# Side-chain swaps in a minibinder against a bacterial AsnC-type protein

The starting design was an 84-residue minibinder that laid a short strand alongside a strand of its target and rested a helix against a neighbouring target helix. The target was a bacterial HTH AsnC-type domain-containing protein, possibly represented here by just one domain. All structures and effects described were computed by modelling and rating the interface, not measured.

Target sequence: MEEILNLLRANARLSADDIAVMTKKTPDEVRSIIKKLEDEGVILKYAAIVNPEKINGEGASVRAEIEIQVTPEREHGFDAIAERIYRFPQVRALYLMSGSYDLKVIIEGESLQDVAFFVARKLSALEGVRSTKTHFILKTYKENDVVYVSGKTDGREGVTA

Starting binder: MFKKMTKENEKLFKEAAKQLGGGLTLDFSPEDVKSKDFDKIVDLEAKINDNLIKFLKSDSPKEDKKYLEKAFKYAKKLEKVKNQ

Predicted starting complex, target first:
């Protein structure tokens, strides 16, 4: 387990110098390790986590959770249809599920109408899709280890660039 | 859901939600997608959901009534489309 990786997971704004002090390494060693983690795909992305309810201009986007049942492929499973789904930019998350439905999709759109027509025209019309069921996400309390409903939580709430 | 409702508002809410299958959802099958009325059904269901969600988030009795009356209006239109 990389000590550096855990520090970055907690605070990605730490500099190589900060991490070097905390890990008893040189800054060049830290930069080399981080570069390796990025090149190997262990670190996928650096992004701030933003609370959209605190952004001026209101009109928080509409988020929805879609349960999808699909016709299974015998030896190839769900990978082909999953790829067709996650390529849509409106799809924020996609999961293969172990229960009564096959795929869970998280969609973000500018309006409830946009989400509804995306589901209708882009997801429900896909070959192999047997049904969709859309639930609208009314409020986010906690996501990705971040609490959204209180300004008094620890200092890990973020603001995006 | 945490929202106090008058008896009248609860009735309107339940009537509008009934056309969605009793919840604030969109449920589509391949048979729905093939219907000539599918775009109209999607539009009306979205409007019902949108107004019911705005009702749930509203702090104003005046806005509560506005959103519920709109949702009820769209639910009546949807009922007619489904009964054709």
């Amino acid at each position: 387990m990389e000590e550096i990786l855990n520090l970055l997971r907690a605070n990605a704004r730490l500099s190589a110098d900060d991490i070097a002090v905390m890990t008893k390494k040189t800054p060049d060693e830290v930069r080399s390790i981080i570069k390796k983690l990025e090149d190997e795909g262990v670190i996928l992305k650096y992004a701030a986590i933003v609370n959209p309810e605190k952004i001026n201009g209101e009109g928080a986007s509409v988020r929805a959770e879609i349960e999808i049942q699909v016709t299974p492929e015998r030896e190839h499973g769900f990978d082909a249809i999953a790829e067709r789904i996650y390529r849509f930019p409106q799809v924020r998350a996609l999961y293969l599920m172990s229960g009564s439905y096959d795929l869970k999709v998280i969609i973000e759109g500018e309006s409830l109408q946009d989400v509804a027509f995306f589901v209708a025209r882009k997801l429900s019309a896909l070959e192999g899709v047997r049904s969709t069921k859309t639930h609208f996400i009314l409020k986010t309390y906690k996501e990705n280890d971040v609490v959204y409903v209180s300004g008094k939580t620890d200092g890990r709430e973020g603001v995006t660039a | 859901m945490f929202k106090k409702m008058t008896k009248e508002n609860e009735k309107l809410f339940k009537e509008a939600a009934k056309q969605l299958g009793g919840g604030l959802t969109l449920d589509f099958s391949p048979e729905d997608v093939k219907s000539k009325d599918f775009d109209k059904i999607v539009d009306l269901e979205a409007k019902i959901n949108d107004n019911l969600i705005k009702f749930l988030k509203s702090d104003s009795p005046k806005e509560d009534k506005k959103y519920l009356e709109k949702a009820f209006k769209y639910a009546k239109k949807l009922e007619k489309v489904k009964n054709q």

Residues numbered above 100 belong to the target; the rest are the binder's unless stated otherwise. On the binder's strand, Leu26 and Phe28 made backbone hydrogen bonds to Thr134 and Thr132, respectively. Leu26 also packed against Ala116, Thr134 and Phe136, and Phe28 against Val119 and Ala120. The binder's third helix ran from Asp39, salt-bridged to Arg121, past Val42 to Ile53, which lay against Phe136 and Leu138.

Each candidate was built from, and compared with, the best design so far, called the template.

## Isoleucine at 26, lysine at 46

With isoleucine in place of Leu26 and lysine in place of Ala46, predicted affinity decreased sharply. The binder could not be placed reliably, so its new contacts were unknown. Ala46 had sat against Gln113 from the third helix, where a long, charged side chain may have been hard to accommodate.

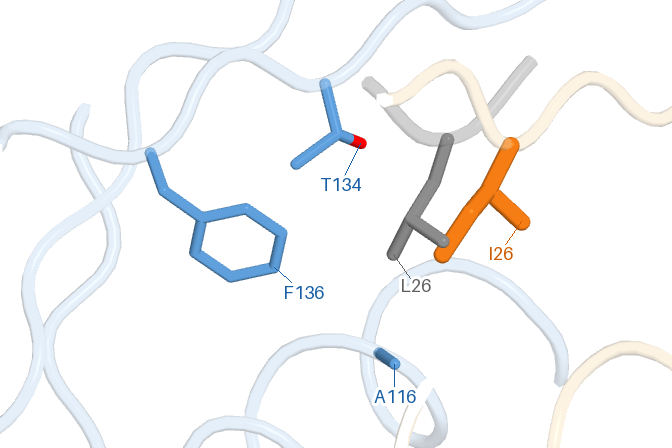
Isoleucine in place of Leu26 near target Ala116, Thr134 and Phe136, with the old side chain gray, the new one orange and target residues blue. Dashes in these pictures mark polar contacts in a single prediction; some don't hold up in repeat predictions, and the text doesn't count them.

## Tryptophan at 26, leucine at 42, tyrosine at 50

A candidate with tryptophan in place of Leu26, leucine in place of Val42 and tyrosine in place of Asp50 came out far behind in the prediction. No dependable arrangement emerged. Leu26 and Val42 had both met Ala116, and Asp50 had touched Leu112. Enlarging all three plausibly overfilled the interface.

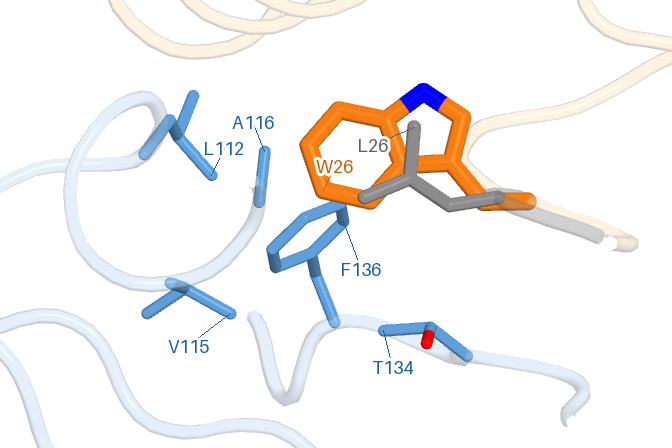
Tryptophan in place of Leu26, with target Leu112, Val115, Ala116, Thr134 and Phe136.

## Glutamate at 24, arginine at 27, tryptophan at 28

The predicted effect of glutamate in place of Leu24, arginine in place of Asp27 and tryptophan in place of Phe28 was strongly negative. The binder shifted on the target. Loop position 24 lost its faint contacts, position 27 left Lys133 to hydrogen-bond with the backbone of Ser124 and Val129, and Trp28 kept only Ala120.

Both backbone bonds to Thr132 and Thr134 disappeared. New contacts, including Phe13 on Leu138 and Leu20 on Phe136, apparently could not make up for the broken strand pairing.

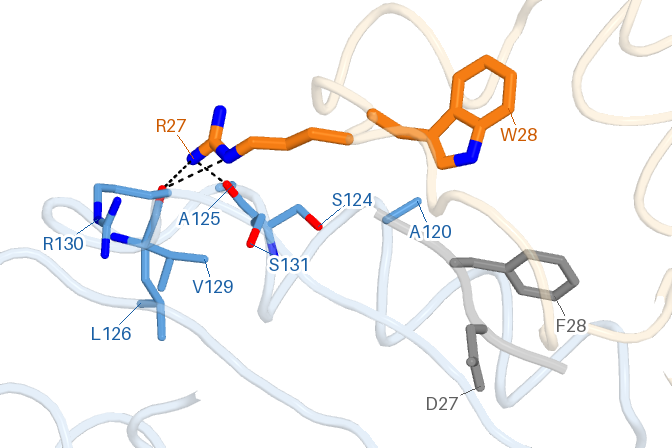
Tryptophan in place of Phe28 and arginine in place of Asp27 near target Ala120, Ser124 and Val129, with the old binder overlaid on the new pose.

## Isoleucine at 26, aspartate at 30

Isoleucine in place of Leu26, now with aspartate in place of Pro30, left predicted affinity about the same. Ile26 kept the Thr134 backbone bond and the Phe136 contact, though it no longer packed against Ala116 or Thr134. In the second helix, Asp30 added a backbone bond to Arg130.

This cast suspicion on Lys46 in the first candidate, although the new bond could have masked a cost of isoleucine.

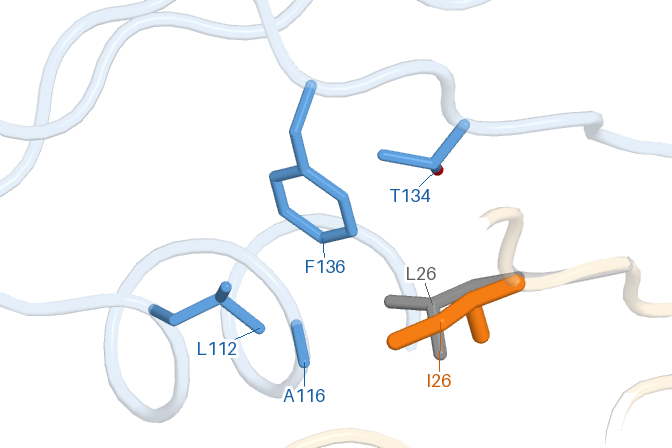
Isoleucine in place of Leu26, with target Leu112, Ala116, Thr134 and Phe136.

## Histidine at 28, leucine at 53

Given histidine in place of Phe28 and leucine in place of Ile53, the design was predicted to bind much more weakly. Its position was too uncertain to show contacts. Both original residues had covered nonpolar surface, and the smaller, more polar histidine was probably a poor match for Val119 and Ala120. Leucine's different shape may also have mattered.

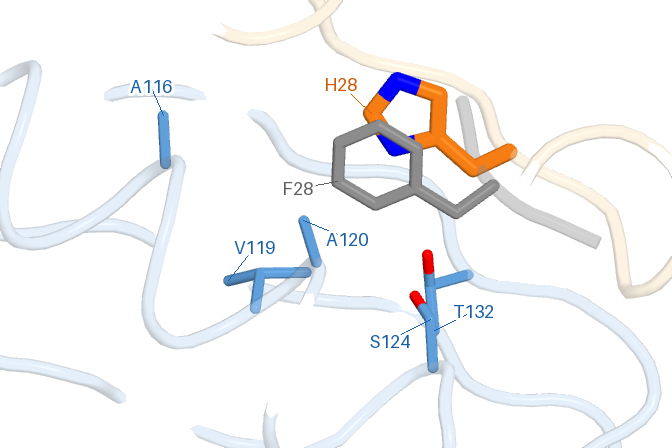
Histidine in place of Phe28, with target Val119, Ala120 and Thr132.

## Valine at 25, tyrosine at 26

Predicted affinity decreased steeply with valine in place of Thr25 and tyrosine in place of Leu26. Again, no trustworthy complex emerged. Valine removed a hydroxyl from the loop beside Lys133 and His135, while tyrosine, like tryptophan earlier, may have been too bulky for the space between Ala116 and Phe136.

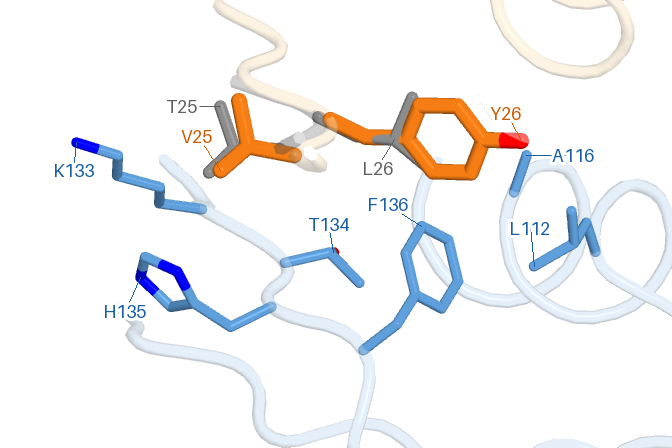
Tyrosine in place of Leu26 and valine in place of Thr25, with target Ala116, Lys133, His135 and Phe136.

## Tyrosine at 30, valine at 39

Tyrosine in place of Pro30 and valine in place of Asp39 came out roughly level with the template in the prediction. Position 30 traded packing against Arg130 for a backbone bond to it. Val39 still touched Phe117 but could not form the salt bridge to Arg121. A gain and a loss may have cancelled, or both may have been small.

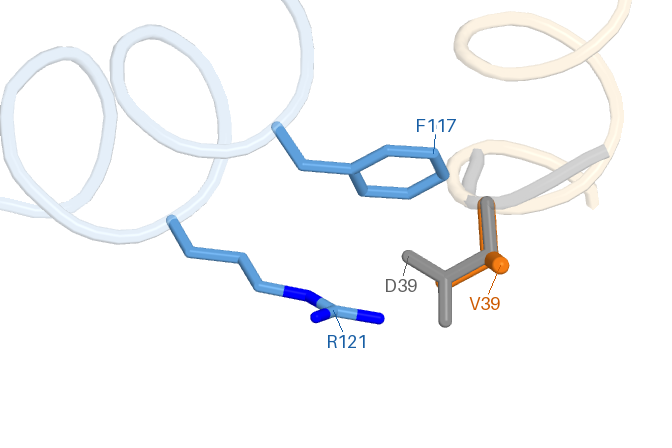
Valine in place of Asp39, with target Phe117 and Arg121.

## Histidine at 28, leucine at 43

Histidine in place of Phe28, paired with leucine in place of Asp43, had a negative predicted effect. His28 preserved the backbone bond to Thr132 but lost Val119 and Ala120, whereas Leu43, on the third helix, kept Phe117 and added Gln113. The lost packing seemed the likelier cause, suggesting that the phenyl ring contributed something beyond strand pairing.

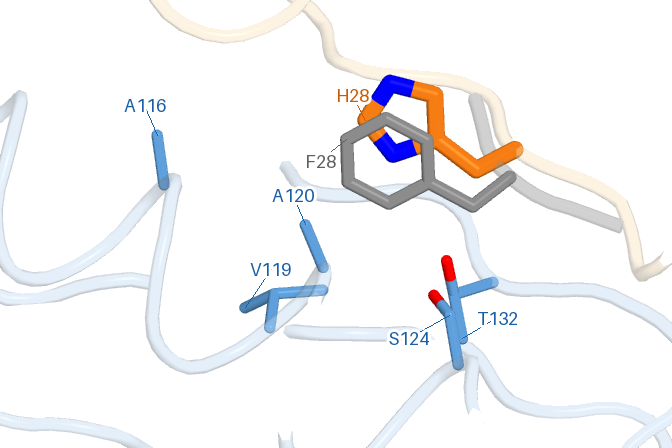
Histidine in place of Phe28, beside target Ala116, Val119, Ala120, Ser124 and Thr132.

## Histidine at 27, threonine at 29, aspartate at 35

With histidine in place of Asp27, threonine in place of Ser29 and aspartate in place of Ser35, predicted affinity increased. The contacts did not explain why. Asp27 had packed against Lys133, while His27 only brushed Ser131, Thr132 and Lys133. Further along the strand, Thr29 grazed Ser131 as well as Arg130, and loop position 35 still had no lasting contact. All three swaps were carried forward in the new template.

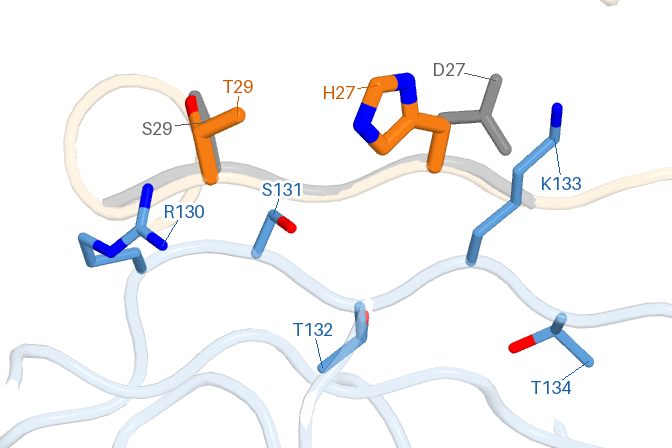
Histidine in place of Asp27 and threonine in place of Ser29, along target Arg130 to Thr134.

## Glutamate at 23, alanine at 30

The candidate with glutamate in place of Gly23 and alanine in place of Pro30 was predicted to bind more tightly. Gly23 had made no persistent contact, but Glu23 reached from its loop to form a salt bridge with Lys133, and Thr25 regained its packing against that lysine. Ala30 made a backbone bond to Arg130, where proline had only packed.

Proline lacks an amide hydrogen and restricts the backbone, which may explain why its replacements formed this bond. Earlier candidates had gained the bond without coming out ahead, so the salt bridge may have mattered, but neither swap was tested alone. Both entered the template.

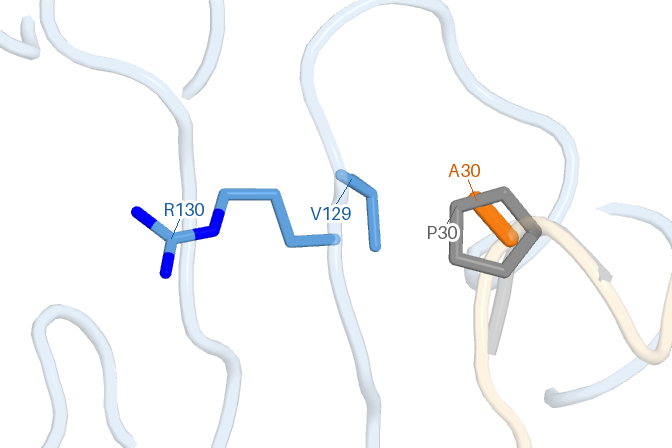
Alanine in place of Pro30, with target Val129 and Arg130.

## Glycine at 1, leucine at 2 and 49

Glycine in place of Met1, leucine in place of Phe2 and leucine in place of Asn49 made little difference to the prediction. Position 1 remained uninvolved, position 2 lost Leu138, and Leu49, on the third helix, met Leu112 and Phe136 just as asparagine had. Leucine should suit those nonpolar partners, but any benefit may have been offset, since Leu26 also stopped packing against Thr134, and Phe28 against Val119. The template was kept.

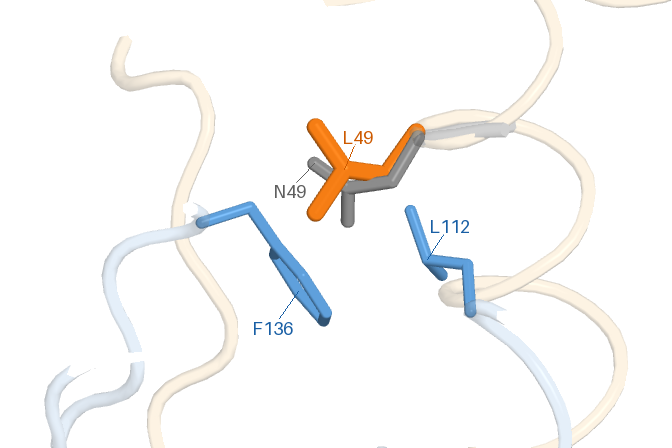
Leucine in place of Asn49, with target Leu112 and Phe136.

## Serine at 27, glutamine at 30

The predicted effect of serine in place of His27 and glutamine in place of Ala30 was about neutral. His27 packed against Lys133 in this template, and the shorter serine only skimmed it. Gln30 retained the Arg130 backbone bond, packed against that residue and hydrogen-bonded to the backbone of Val129. These extra contacts brought no net advantage, and neither swap was adopted.

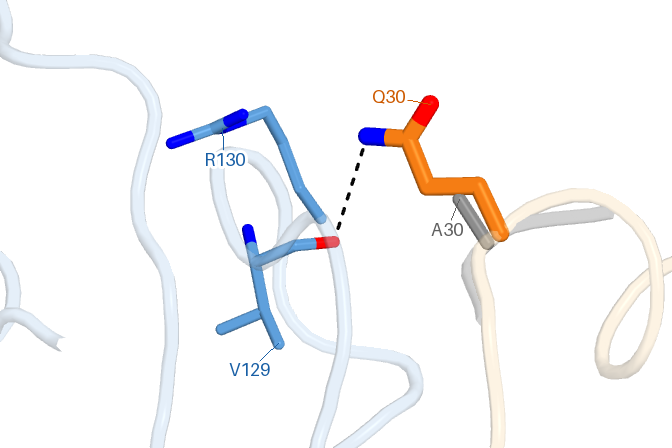
Glutamine in place of Ala30, with target Val129 and Arg130.

## Tyrosine at 33 and 53, valine at 43

Tyrosine in place of Val33, valine in place of Asp43 and tyrosine in place of Ile53 produced a large decrease in predicted affinity. Both tyrosines added contacts: Tyr33, in the second helix, hydrogen-bonded to Ser124, and Tyr53 extended to the target's Val62 and Leu112.

However, Val43 could not keep the hydrogen bond that Asp43 made to Gln113 in the template. Asp39 lost both Phe117 and its Arg121 salt bridge, and Thr25 lost Lys133. The larger rings may have been accommodated at the expense of the third helix's fit.

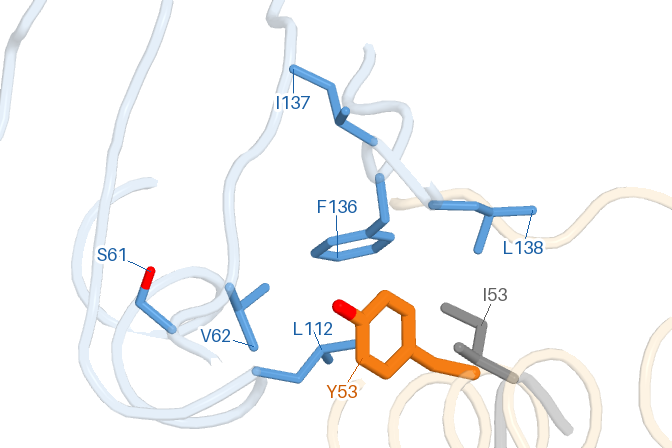
Tyrosine in place of Ile53, with target Val62, Leu112, Phe136 and Leu138.

## Leucine at 2 and 27, valine at 49

Predicted affinity held about steady with leucine in place of Phe2, leucine in place of His27 and valine in place of Asn49. Leu27 preserved the Lys133 contact, and Val49 those with Leu112 and Phe136. Position 2 again lost Leu138, and Leu26 its packing against Thr134. The swapped positions appeared tolerant, and the template stayed unchanged.

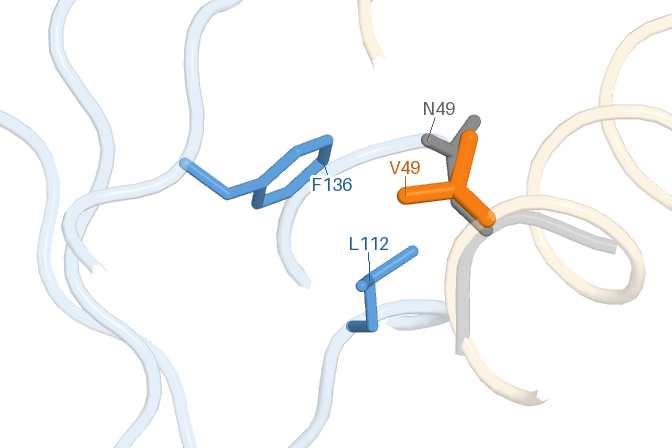
Valine in place of Asn49, with target Leu112 and Phe136.

## Tryptophan at 24, methionine at 26, glycine at 46

Combining tryptophan in place of Leu24, methionine in place of Leu26 and glycine in place of Ala46 put the candidate far behind in the prediction. Trp24 reached Leu138 and Met26 reproduced leucine's contacts, but Gly46 scarcely met Gln113, and Phe28 lost Val119. Glycine removes a methyl group and tends to destabilize helices, making it a plausible, though unproven, cause.

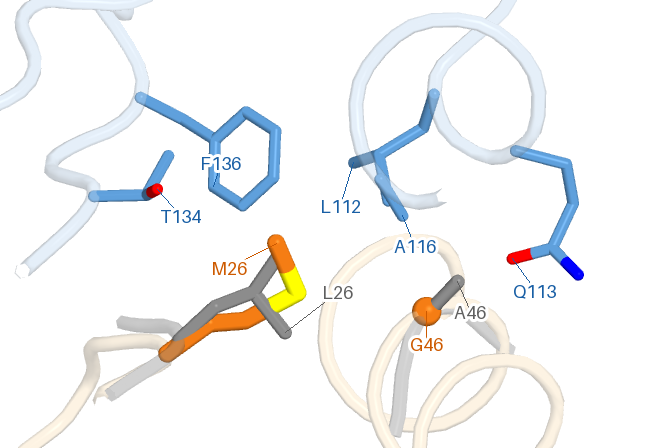
Methionine in place of Leu26 and glycine in place of Ala46, with target Gln113, Ala116, Thr134 and Phe136.

## Phenylalanine at 22, isoleucine at 42

With phenylalanine in place of Gly22 and isoleucine in place of Val42, the design was predicted to bind far more weakly. The contacts changed little for so large an effect. Position 22 still had no stable partner, Ile42 kept valine's contacts with Ala116, Phe117 and Ala120, and Phe28 lost Val119. Perhaps the extra carbon crowded the interface, or the loop needed glycine's flexibility.

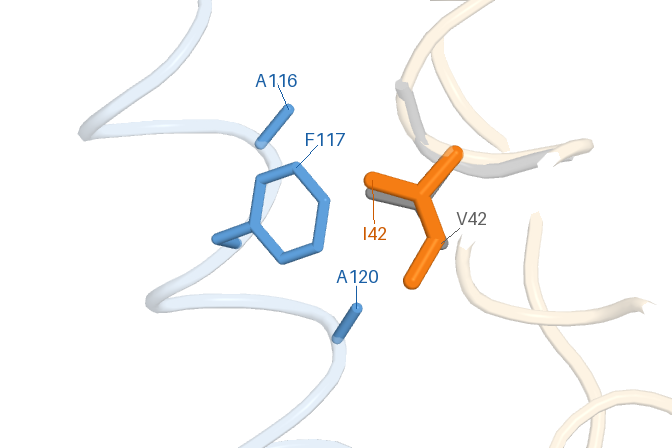
Isoleucine in place of Val42, with target Ala116, Phe117 and Ala120.

## The final design

The best design was the template carrying Glu23, His27, Thr29, Ala30 and Asp35. It came out far ahead of the start in the prediction, and its interface was modelled with confidence.

Final binder: MFKKMTKENEKLFKEAAKQLGGELTLHFTAEDVKDKDFDKIVDLEAKINDNLIKFLKSDSPKEDKKYLEKAFKYAKKLEKVKNQ

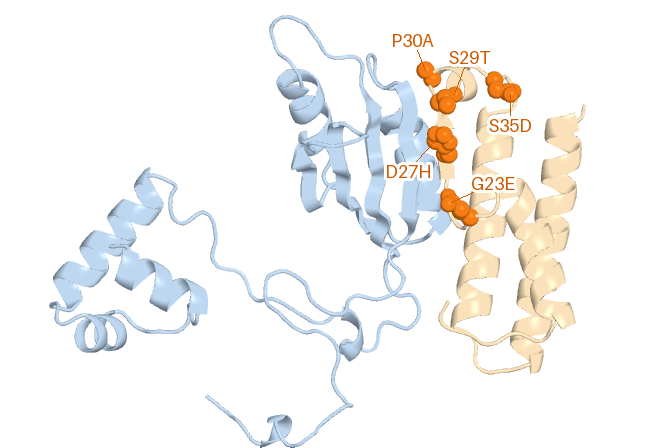
The whole final complex, with the target pale blue, the binder pale orange and side chains that differ from the start as orange spheres.

## What this target wants from a binder

The predictions favored a strand paired with the target's Thr132 and Thr134, carrying a medium-sized aliphatic residue at binder position 26 and phenylalanine at 28. Around that core, they favored an acidic residue at 23 to meet Lys133, together with a non-proline residue at 30 to bond with Arg130. His27, Thr29 and Asp35 helped as a group, for unclear reasons.

On the third helix, the preferred design kept compact Val42 and Ala46 against the target helix, Ile53 against Phe136 and Leu138, and Asp39 and Asp43 as polar partners for Arg121 and Gln113. Binder positions 2, 27, 30 and 49 accepted some variety.

Because the swaps came in groups, the warnings are inferences. The predictions argued against aromatic rings at 26, histidine or tryptophan at 28, larger residues at 42, lysine or glycine at 46, and tyrosines at 33 and 53 combined with valine at 43. Added contacts did not pay when the strand pairing or the helix's polar bonds were lost.